# Mutations in a minibinder against the Veg protein

A tyrosine projects from a strand of the Veg protein of Bacillota, offering its aromatic ring beside a short loop. This surface is the target of an 81-residue minibinder. All structures and binding effects described here are inferred by computation, not observed.

Target sequence: MTANGRICGKIGIFWGEKGKNRGMIRQNHDIASVKRTIADYFRSKVDVTVDLGRNKVLSYRGELSGVYPALFTVRPDDDRFLGKTSYSYAEVLCGSVKVTPAQ

Starting binder: SFEAIERFIEALFKFIERELRDPEEADRVAERLSRFIMALLGENPGISLGEFAEAVLEFFRENGYPRLAEAYRRFVRRRLN

Backbone model:
């Protein structure tokens, strides 16, 4: 049985364009950067998108309700939501979970 | 339900801060506990709140926190009946 973290064991540096990328600032390329971004959302509304595999995604809106050393939690706006609502920072880094400010 | 586990996690970390007066010790326990919780939830996606609470008790006992484990049992009893 493979742990979830091993599915995201490879962390890629995203490159947009050669040449121009020599001066580009990195975005969320490590766990520390992800933690800071998530912590900035604490008590704020966020949109969460979870990659379920097989080209399926799950999206919902909620409040970023907890920030902990190895994980964070989101409280869904819809109390009928039954999906997973706690995540590792590694899941965000590797793209399995996307968290953005709600508009 | 996952919502119940999330609320329990929030209460659990507040309990740690309350019980451990040394901030550095509280931070170390919180770090280790959060890594344990991440692994536990990843390996057991259908875990019940009761099973979760028992696993945390065992974590405290096995990692050399027997005094904290005793206080934790009272904390759990108040929240789970």
């Amino acid at each position: 049985m493979t742990a979830n973290g091993r599915i995201c064991g490879k962390i890629g540096i995203f490159w947009g364009e050669k040449g121009k990328n020599r001066g580009m600032i990195r975005q969320n390329h490590d766990i520390a950067s992800v933690k800071r971004t998530i912590a900035d959302y604490f008590r704020s509304k966020v949109d969460v998108t979870v990659d379920l595999g097989r080209n399926k995604v799950l999206s919902y809106r909620g409040e970023l309700s907890g920030v902990y050393p190895a994980l964070f939690t989101v409280r869904p706006d819809d109390d009928r939501f039954l999906g997973k609502t706690s995540y590792s920072y590694a899941e965000v880094l590797c793209g399995s979970v996307k968290v953005t400010p709600a508009q | 339900s996952f919502e119940a586990i999330e609320r329990f996690i929030e209460a659990l970390f507040k309990f740690i801060e309350r019980e451990l007066r040394d901030p550095e010790e509280a931070d170390r326990v919180a770090e280790r506990l959060s890594r344990f919780i991440m692994a536990l939830l990843g390996e057991n996606p259908g875990i019940s709140l009761g099973e979760f609470a028992e696993a945390v008790l065992e974590f405290f006992r096995e990692n050399g926190y027997p005094r904290l484990a005793e206080a934790y049992r009272r904390f759990v009893r108040r929240r789970l009946n």

On the binder's first helix, Ile9 and Phe13 rest against that tyrosine, target Tyr68, while Glu6 meets target Thr73. On the second, Ser34 lies against target Pro69 and Ala70, hydrogen bonding to the latter's backbone, and Met38 contacts target Ser88. Each variant is made from, and compared with, the best design so far, called the baseline.

## Tryptophan in place of Phe13

With tryptophan in place of binder Phe13, the complex shows impaired predicted binding. Phenylalanine lies against target Tyr68, whereas the variant cannot be placed reliably. The larger double ring may not fit the same space.

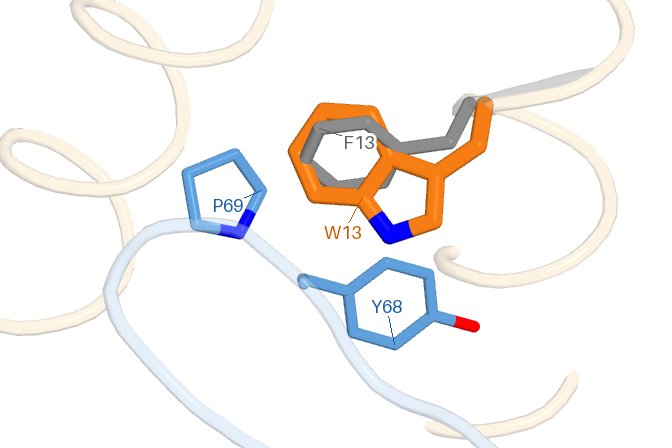
Tryptophan (orange) in place of Phe13 (gray), overlaid on the baseline pose beside target Tyr68 and Pro69 (blue). Only one of the repeated predictions is pictured each time, with dashes for its possible hydrogen bonds; the text goes by what most predictions agree on, which may be fewer bonds.

## Glycine in place of Ile9, asparagine in place of Gly42

Glycine in place of binder Ile9, with asparagine in place of Gly42, is expected to lower affinity. Ile9 contacts target Tyr68, Gly42 has no consistent partner, and the variant finds no convincing pose. Losing the hydrophobic side chain is a plausible cause, but this comparison cannot separate the mutations.

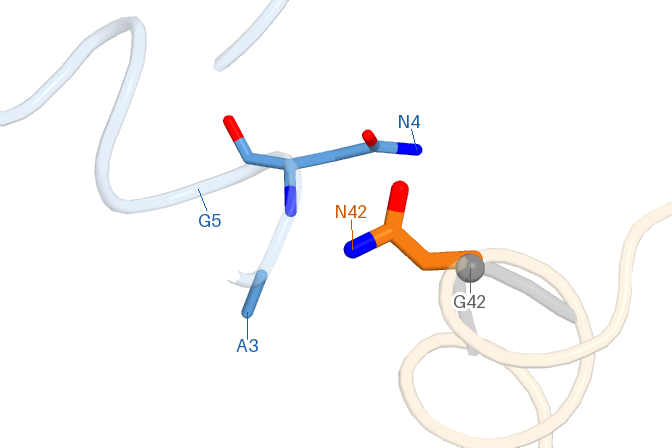
Asparagine in place of Gly42, overlaid on the baseline pose, with target Ala3, Asn4 and Gly5.

## Tyrosine in place of Ser34

Against the target, the variant with tyrosine in place of Ser34 is predicted to perform worse than the baseline. Serine fits against target Pro69 and Ala70, within hydrogen-bonding reach of the backbone. An aromatic ring probably crowds this loop, and the binder's placement becomes uncertain.

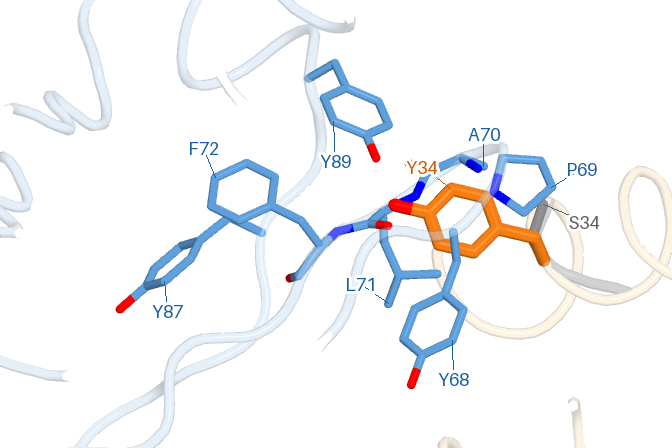
Tyrosine in place of Ser34, overlaid on the baseline pose, with target Tyr68 through Phe72, Tyr87 and Tyr89.

## Valine in place of Arg7

For valine in place of binder Arg7, the computed verdict is weaker binding. Arginine only grazes target Arg75, a like charge, yet the variant has no dependable pose. The contacts do not explain this, although valine's low helix propensity might contribute.

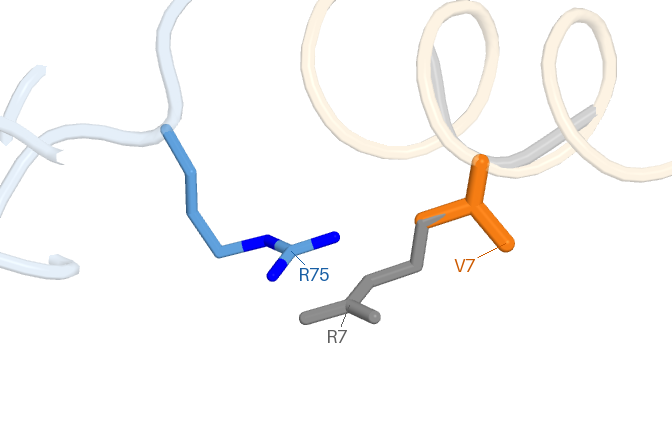
Valine in place of Arg7, overlaid on the baseline pose near target Arg75.

## Methionine in place of Ile9

If the binder takes methionine in place of Ile9, the complex is predicted to form far more readily. Methionine keeps isoleucine's contact with target Tyr68 and also reaches Leu71. Its longer, unbranched chain seems better able to follow this hydrophobic surface. The variant becomes the baseline.

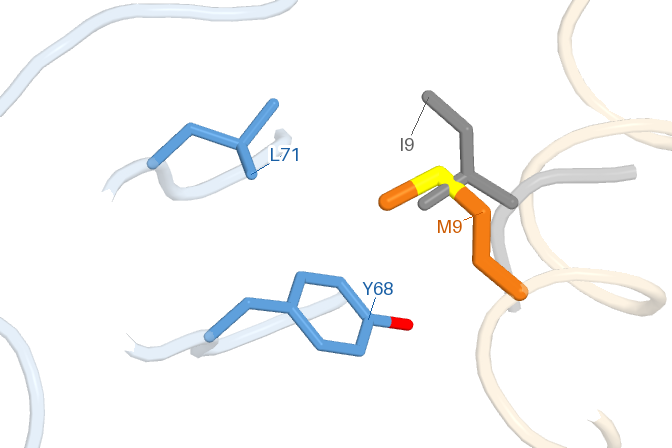
Methionine in place of Ile9, with target Tyr68 and Leu71.

## Tyrosine in place of Ser34, alongside Met9

With tyrosine in place of Ser34 in the new baseline, modelled binding is severely impaired. Serine's fit against target Pro69 and Ala70 again gives way to an uncertain pose, suggesting that binder Met9 cannot compensate for bulk at this loop.

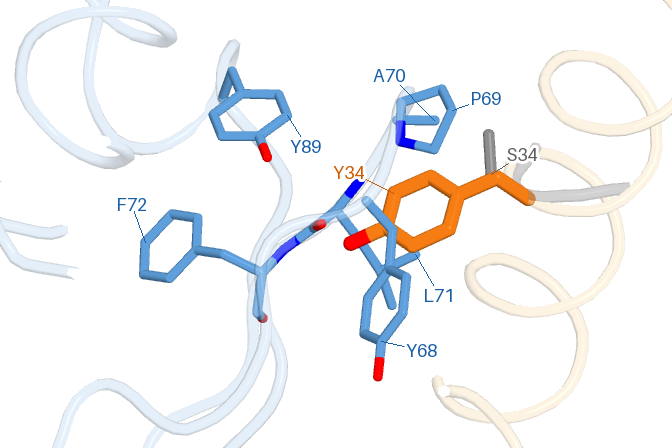
Tyrosine in place of Ser34, overlaid on the baseline pose, with target Tyr68 through Phe72 and Tyr89.

## Tyrosine in place of Leu41

Tyrosine in place of binder Leu41 is expected to lower affinity sharply. Leucine only brushes target Leu71 and Ser86, but the variant cannot be positioned with confidence. Light contact apparently does not imply room for a rigid ring with a polar tip.

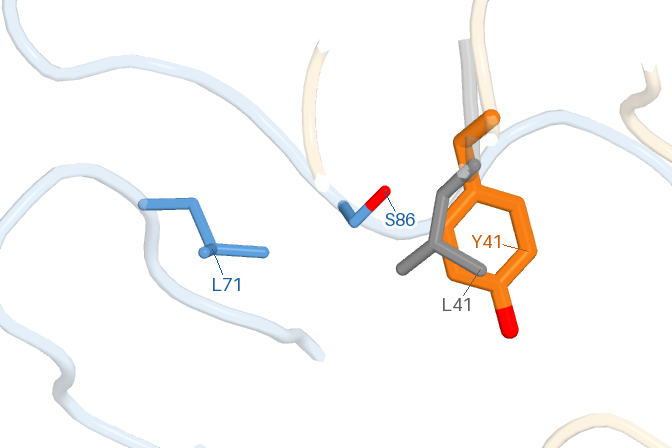
Tyrosine in place of Leu41, with target Leu71 and Ser86.

## Leucine in place of Phe2

The variant with leucine in place of Phe2 is predicted to perform worse than the baseline. Phenylalanine rests on target Thr73 in the baseline, whereas leucine meets Thr85. Binder Arg7 is also no longer near target Arg75, but any relief of repulsion seems insufficient to offset losing the ring.

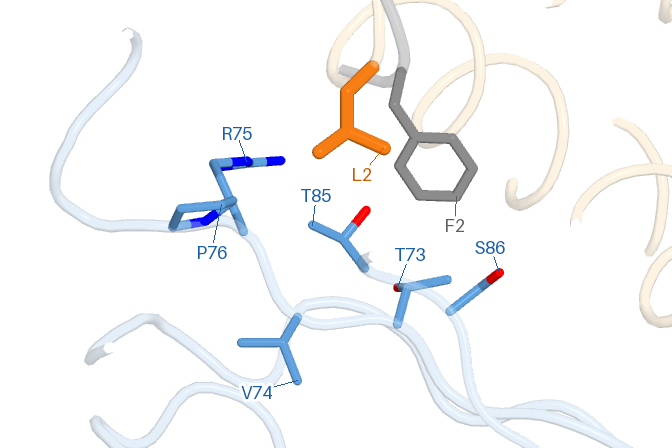
Leucine in place of Phe2, with target Thr73 through Pro76, Thr85 and Ser86.

## Glutamate in place of Met9

For glutamate in place of binder Met9, the computed verdict is much weaker binding. Methionine covers target Tyr68 and Leu71, while glutamate yields no reliable complex. Burying a carboxylate against these side chains would probably cost hydration with little in return.

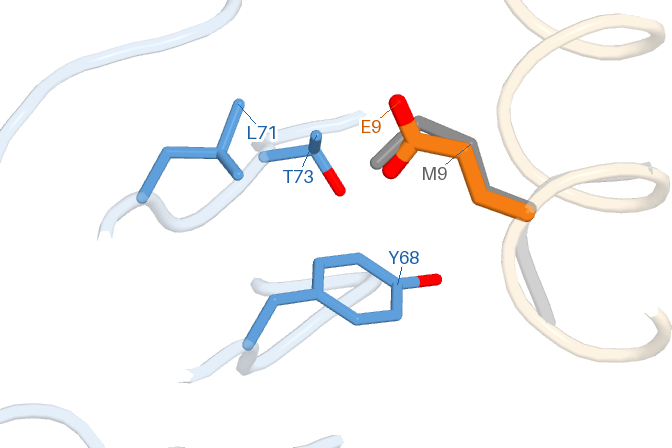
Glutamate in place of Met9, overlaid on the baseline pose, with target Tyr68, Leu71 and Thr73.

## Leucine in place of Met9

If the binder takes leucine in place of Met9, the complex is predicted to form far less readily. Leucine is also hydrophobic, yet no trustworthy arrangement replaces methionine's packing on target Tyr68 and Leu71. Reach and flexibility therefore appear to matter as well.

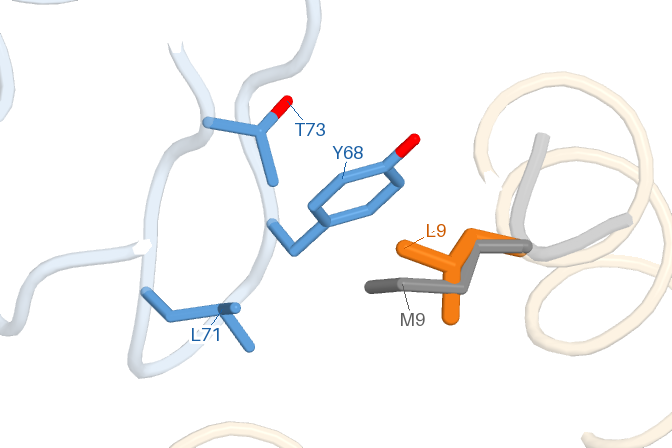
Leucine in place of Met9, with target Tyr68, Leu71 and Thr73.

## Leucine in place of Ser34

With leucine in place of binder Ser34, predicted binding is greatly impaired. Leucine adds bulk beside target Pro69 and lacks the hydroxyl that can bond to the Ala70 backbone. Either difference might account for the unsettled pose.

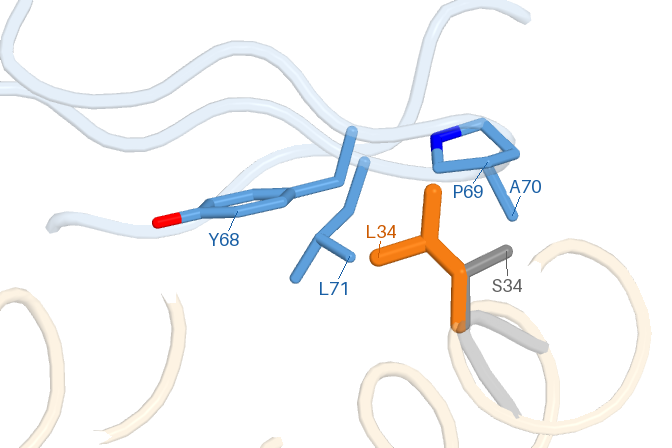
Leucine in place of Ser34, overlaid on the baseline pose, with target Tyr68 through Leu71.

## Valine in place of both Phe13 and Ser34

Valine in place of both binder Phe13 and Ser34 is expected to lower affinity greatly. One mutation removes the ring beside target Tyr68, and the other puts a branched, nonpolar group where serine meets target Pro69 and Ala70. No credible pose emerges, and the loss cannot be assigned to either alone.

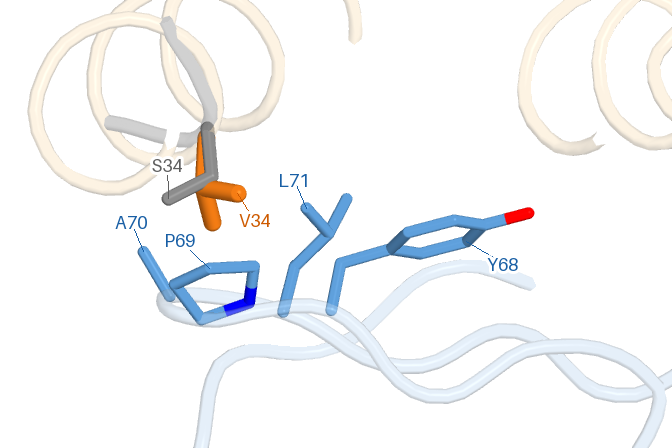
Valine in place of Ser34, overlaid on the baseline pose, with target Tyr68 through Leu71.

## Glutamine in place of Ala30

The variant with glutamine in place of Ala30 is predicted to perform about on par with the baseline. Both side chains merely skim target Pro69, suggesting a peripheral position where extra length can extend into solvent. The baseline keeps alanine.

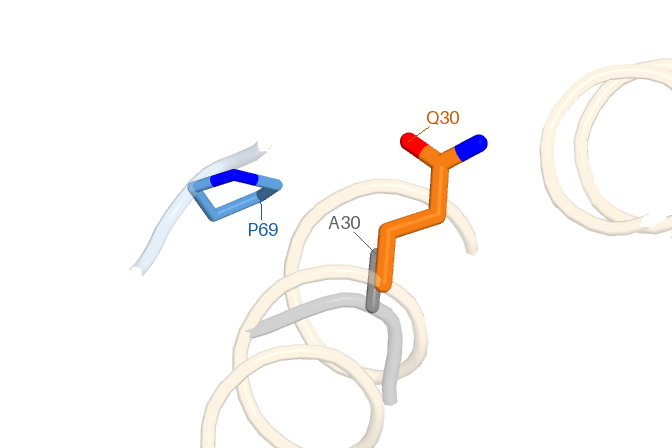
Glutamine in place of Ala30, with target Pro69.

## Asparagine in place of Gly42

For asparagine in place of binder Gly42, now on its own, the computed verdict is improved binding. Where glycine has no lasting contact, asparagine lies against target Lys84 and hydrogen bonds to the backbone of Thr85 and Ser86 and to the Ser86 side chain. An amide, both donor and acceptor, suits such a polar loop.

The pose also shifts. Binder Glu6 gains contact with target Ser65 and a backbone hydrogen bond with Tyr68, and binder Phe13 reaches target Pro69. Binder Met9 leaves target Leu71, binder Glu10 loses its salt bridge to target Arg43, and binder Arg7 moves away from target Arg75. The gain may thus reflect the whole rearrangement. Asn42 joins Met9 in the baseline.

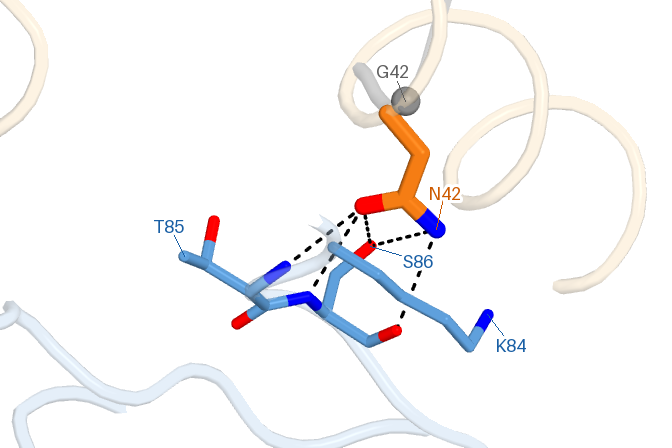
Asparagine in place of Gly42, with the earlier binder overlaid on the new pose beside target Lys84, Thr85 and Ser86.

## Glutamine in place of Ser34

If the binder takes glutamine in place of Ser34, the complex is predicted to form much less readily. Serine now contacts only target Ala70, whereas glutamine touches Pro69, Ala70 and Leu71 and bonds to the Ala70 backbone. Binder Met38 also gains a backbone hydrogen bond with target Ser86. However, binder Phe13 loses target Pro69 and Leu71, so the longer side chain may win its contacts at the expense of more valuable packing.

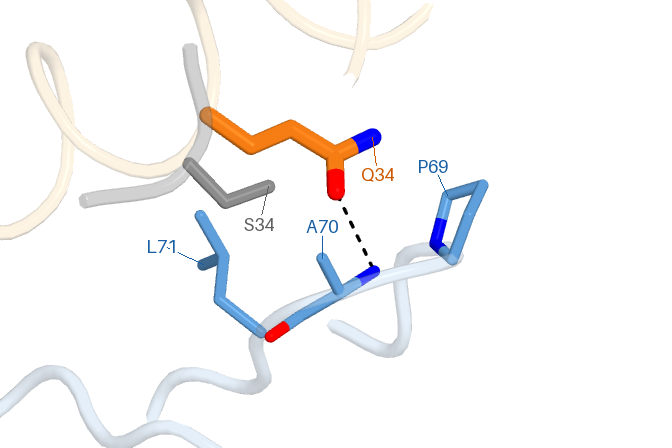
Glutamine in place of Ser34, with target Pro69, Ala70 and Leu71.

## Serine in place of Asn42

With serine in place of binder Asn42, modelled binding is impaired. Serine, presumably too short, sustains none of asparagine's contacts with target Lys84, Thr85 and Ser86. Binder Glu6 loses its packing on target Ser65 and its hydrogen bonds with Tyr68 and Thr73. Binder Ser34 regains target Pro69 and the Ala70 backbone, and binder Arg7 again approaches target Arg75, suggesting a return toward the earlier pose.

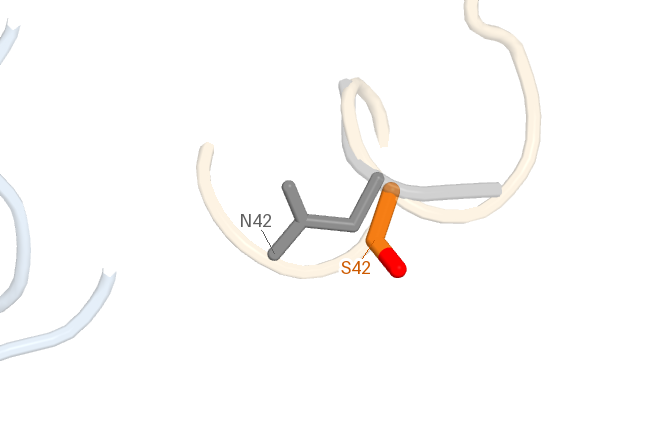
Serine in place of Asn42, with the earlier binder overlaid on the new pose and no target residue near enough to draw.

## Valine in place of Met9

Valine in place of binder Met9 is expected to lower affinity steeply. Short, branched valine probably cannot reproduce methionine's fit on target Tyr68, and the variant has no secure placement. Methionine thus seems important even without its former contact with target Leu71.

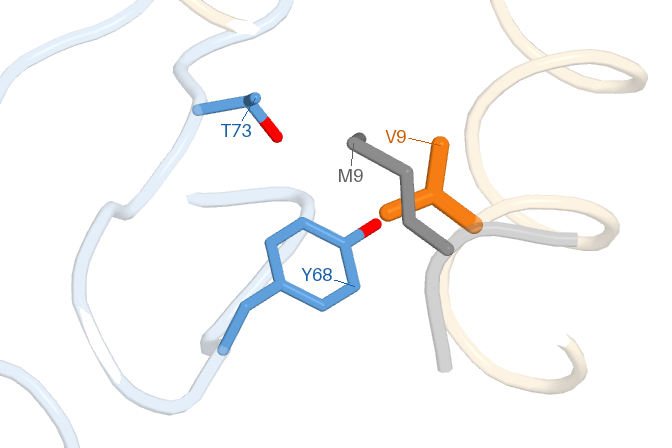
Valine in place of Met9, with target Tyr68 and Thr73.

## Glycine in place of Ser34, lysine in place of Met38

The variant with glycine in place of Ser34 and lysine in place of Met38 is predicted to perform far better than the baseline. Serine rests on target Ala70, while glycine scarcely meets Ala70 and Leu71. Lysine keeps methionine's contacts with target Tyr87 and Ser88, gives up Leu71, and adds Ser86 and a salt bridge to Glu91. Binder Ile37 now lies on target Leu71, and binder Asn42 trades its hydrogen bond to the target Ser86 side chain for packing.

Glycine may let the helix settle closer while lysine supplies a complementary charge, but neither mutation is tested alone. Both enter the baseline.

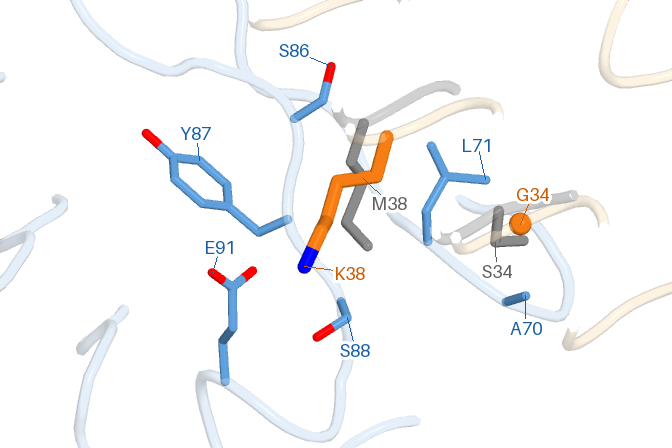
Glycine in place of Ser34 and lysine in place of Met38, with target Ala70, Leu71, Ser86 through Ser88, and Glu91.

## Aspartate in place of Glu10

For aspartate in place of binder Glu10, the computed verdict is essentially steady binding. Both acids make only glancing contact with target Tyr68, so shortening the chain while keeping its charge seems to matter little. Glutamate stays.

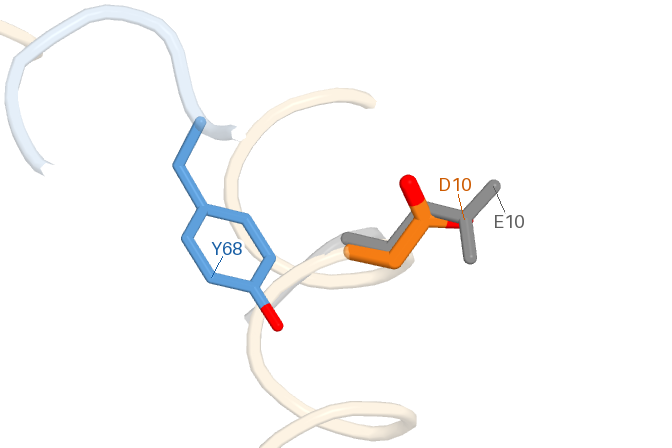
Aspartate in place of Glu10, with target Tyr68.

## The resulting design and the target's preferences

The best design carries Met9, Gly34, Lys38 and Asn42. It has a confidently modelled interface and is predicted to bind far better than the starting binder.

Final sequence: SFEAIERFMEALFKFIERELRDPEEADRVAERLGRFIKALLNENPGISLGEFAEAVLEFFRENGYPRLAEAYRRFVRRRLN

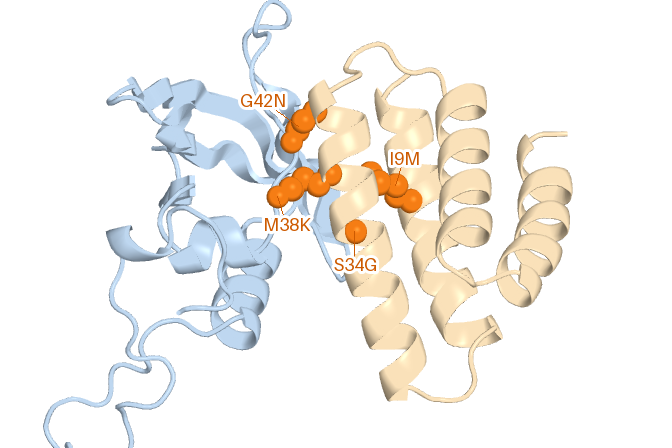
The whole final complex, with the target pale blue, the binder pale orange and the side chains that differ from the start as orange spheres.

On the binder's first helix, the predictions favor closely fitted hydrophobic side chains around target Tyr68: flexible methionine at position 9 and phenylalanine at 13, which also covers target Pro69 and Leu71. Branched or acidic residues at 9 and tryptophan at 13 fare worse. Phenylalanine is preferred to leucine at position 2, against target Thr73, and arginine to valine at 7. Binder Glu6, never varied, hydrogen bonds to target Ser65 and Thr73.

On the second helix, the predictions favor a very small residue at position 34, facing target Ala70, where every variant with something larger than serine does worse. The best combination pairs glycine there with lysine at 38, which reaches target Glu91. Binder Ile37 and Leu41 pack against target Leu71 and Ser86 respectively, and tyrosine is best avoided at 41. At position 42, the predictions favor asparagine over glycine or serine, with an amide that reaches the backbone of target Thr85 and Ser86.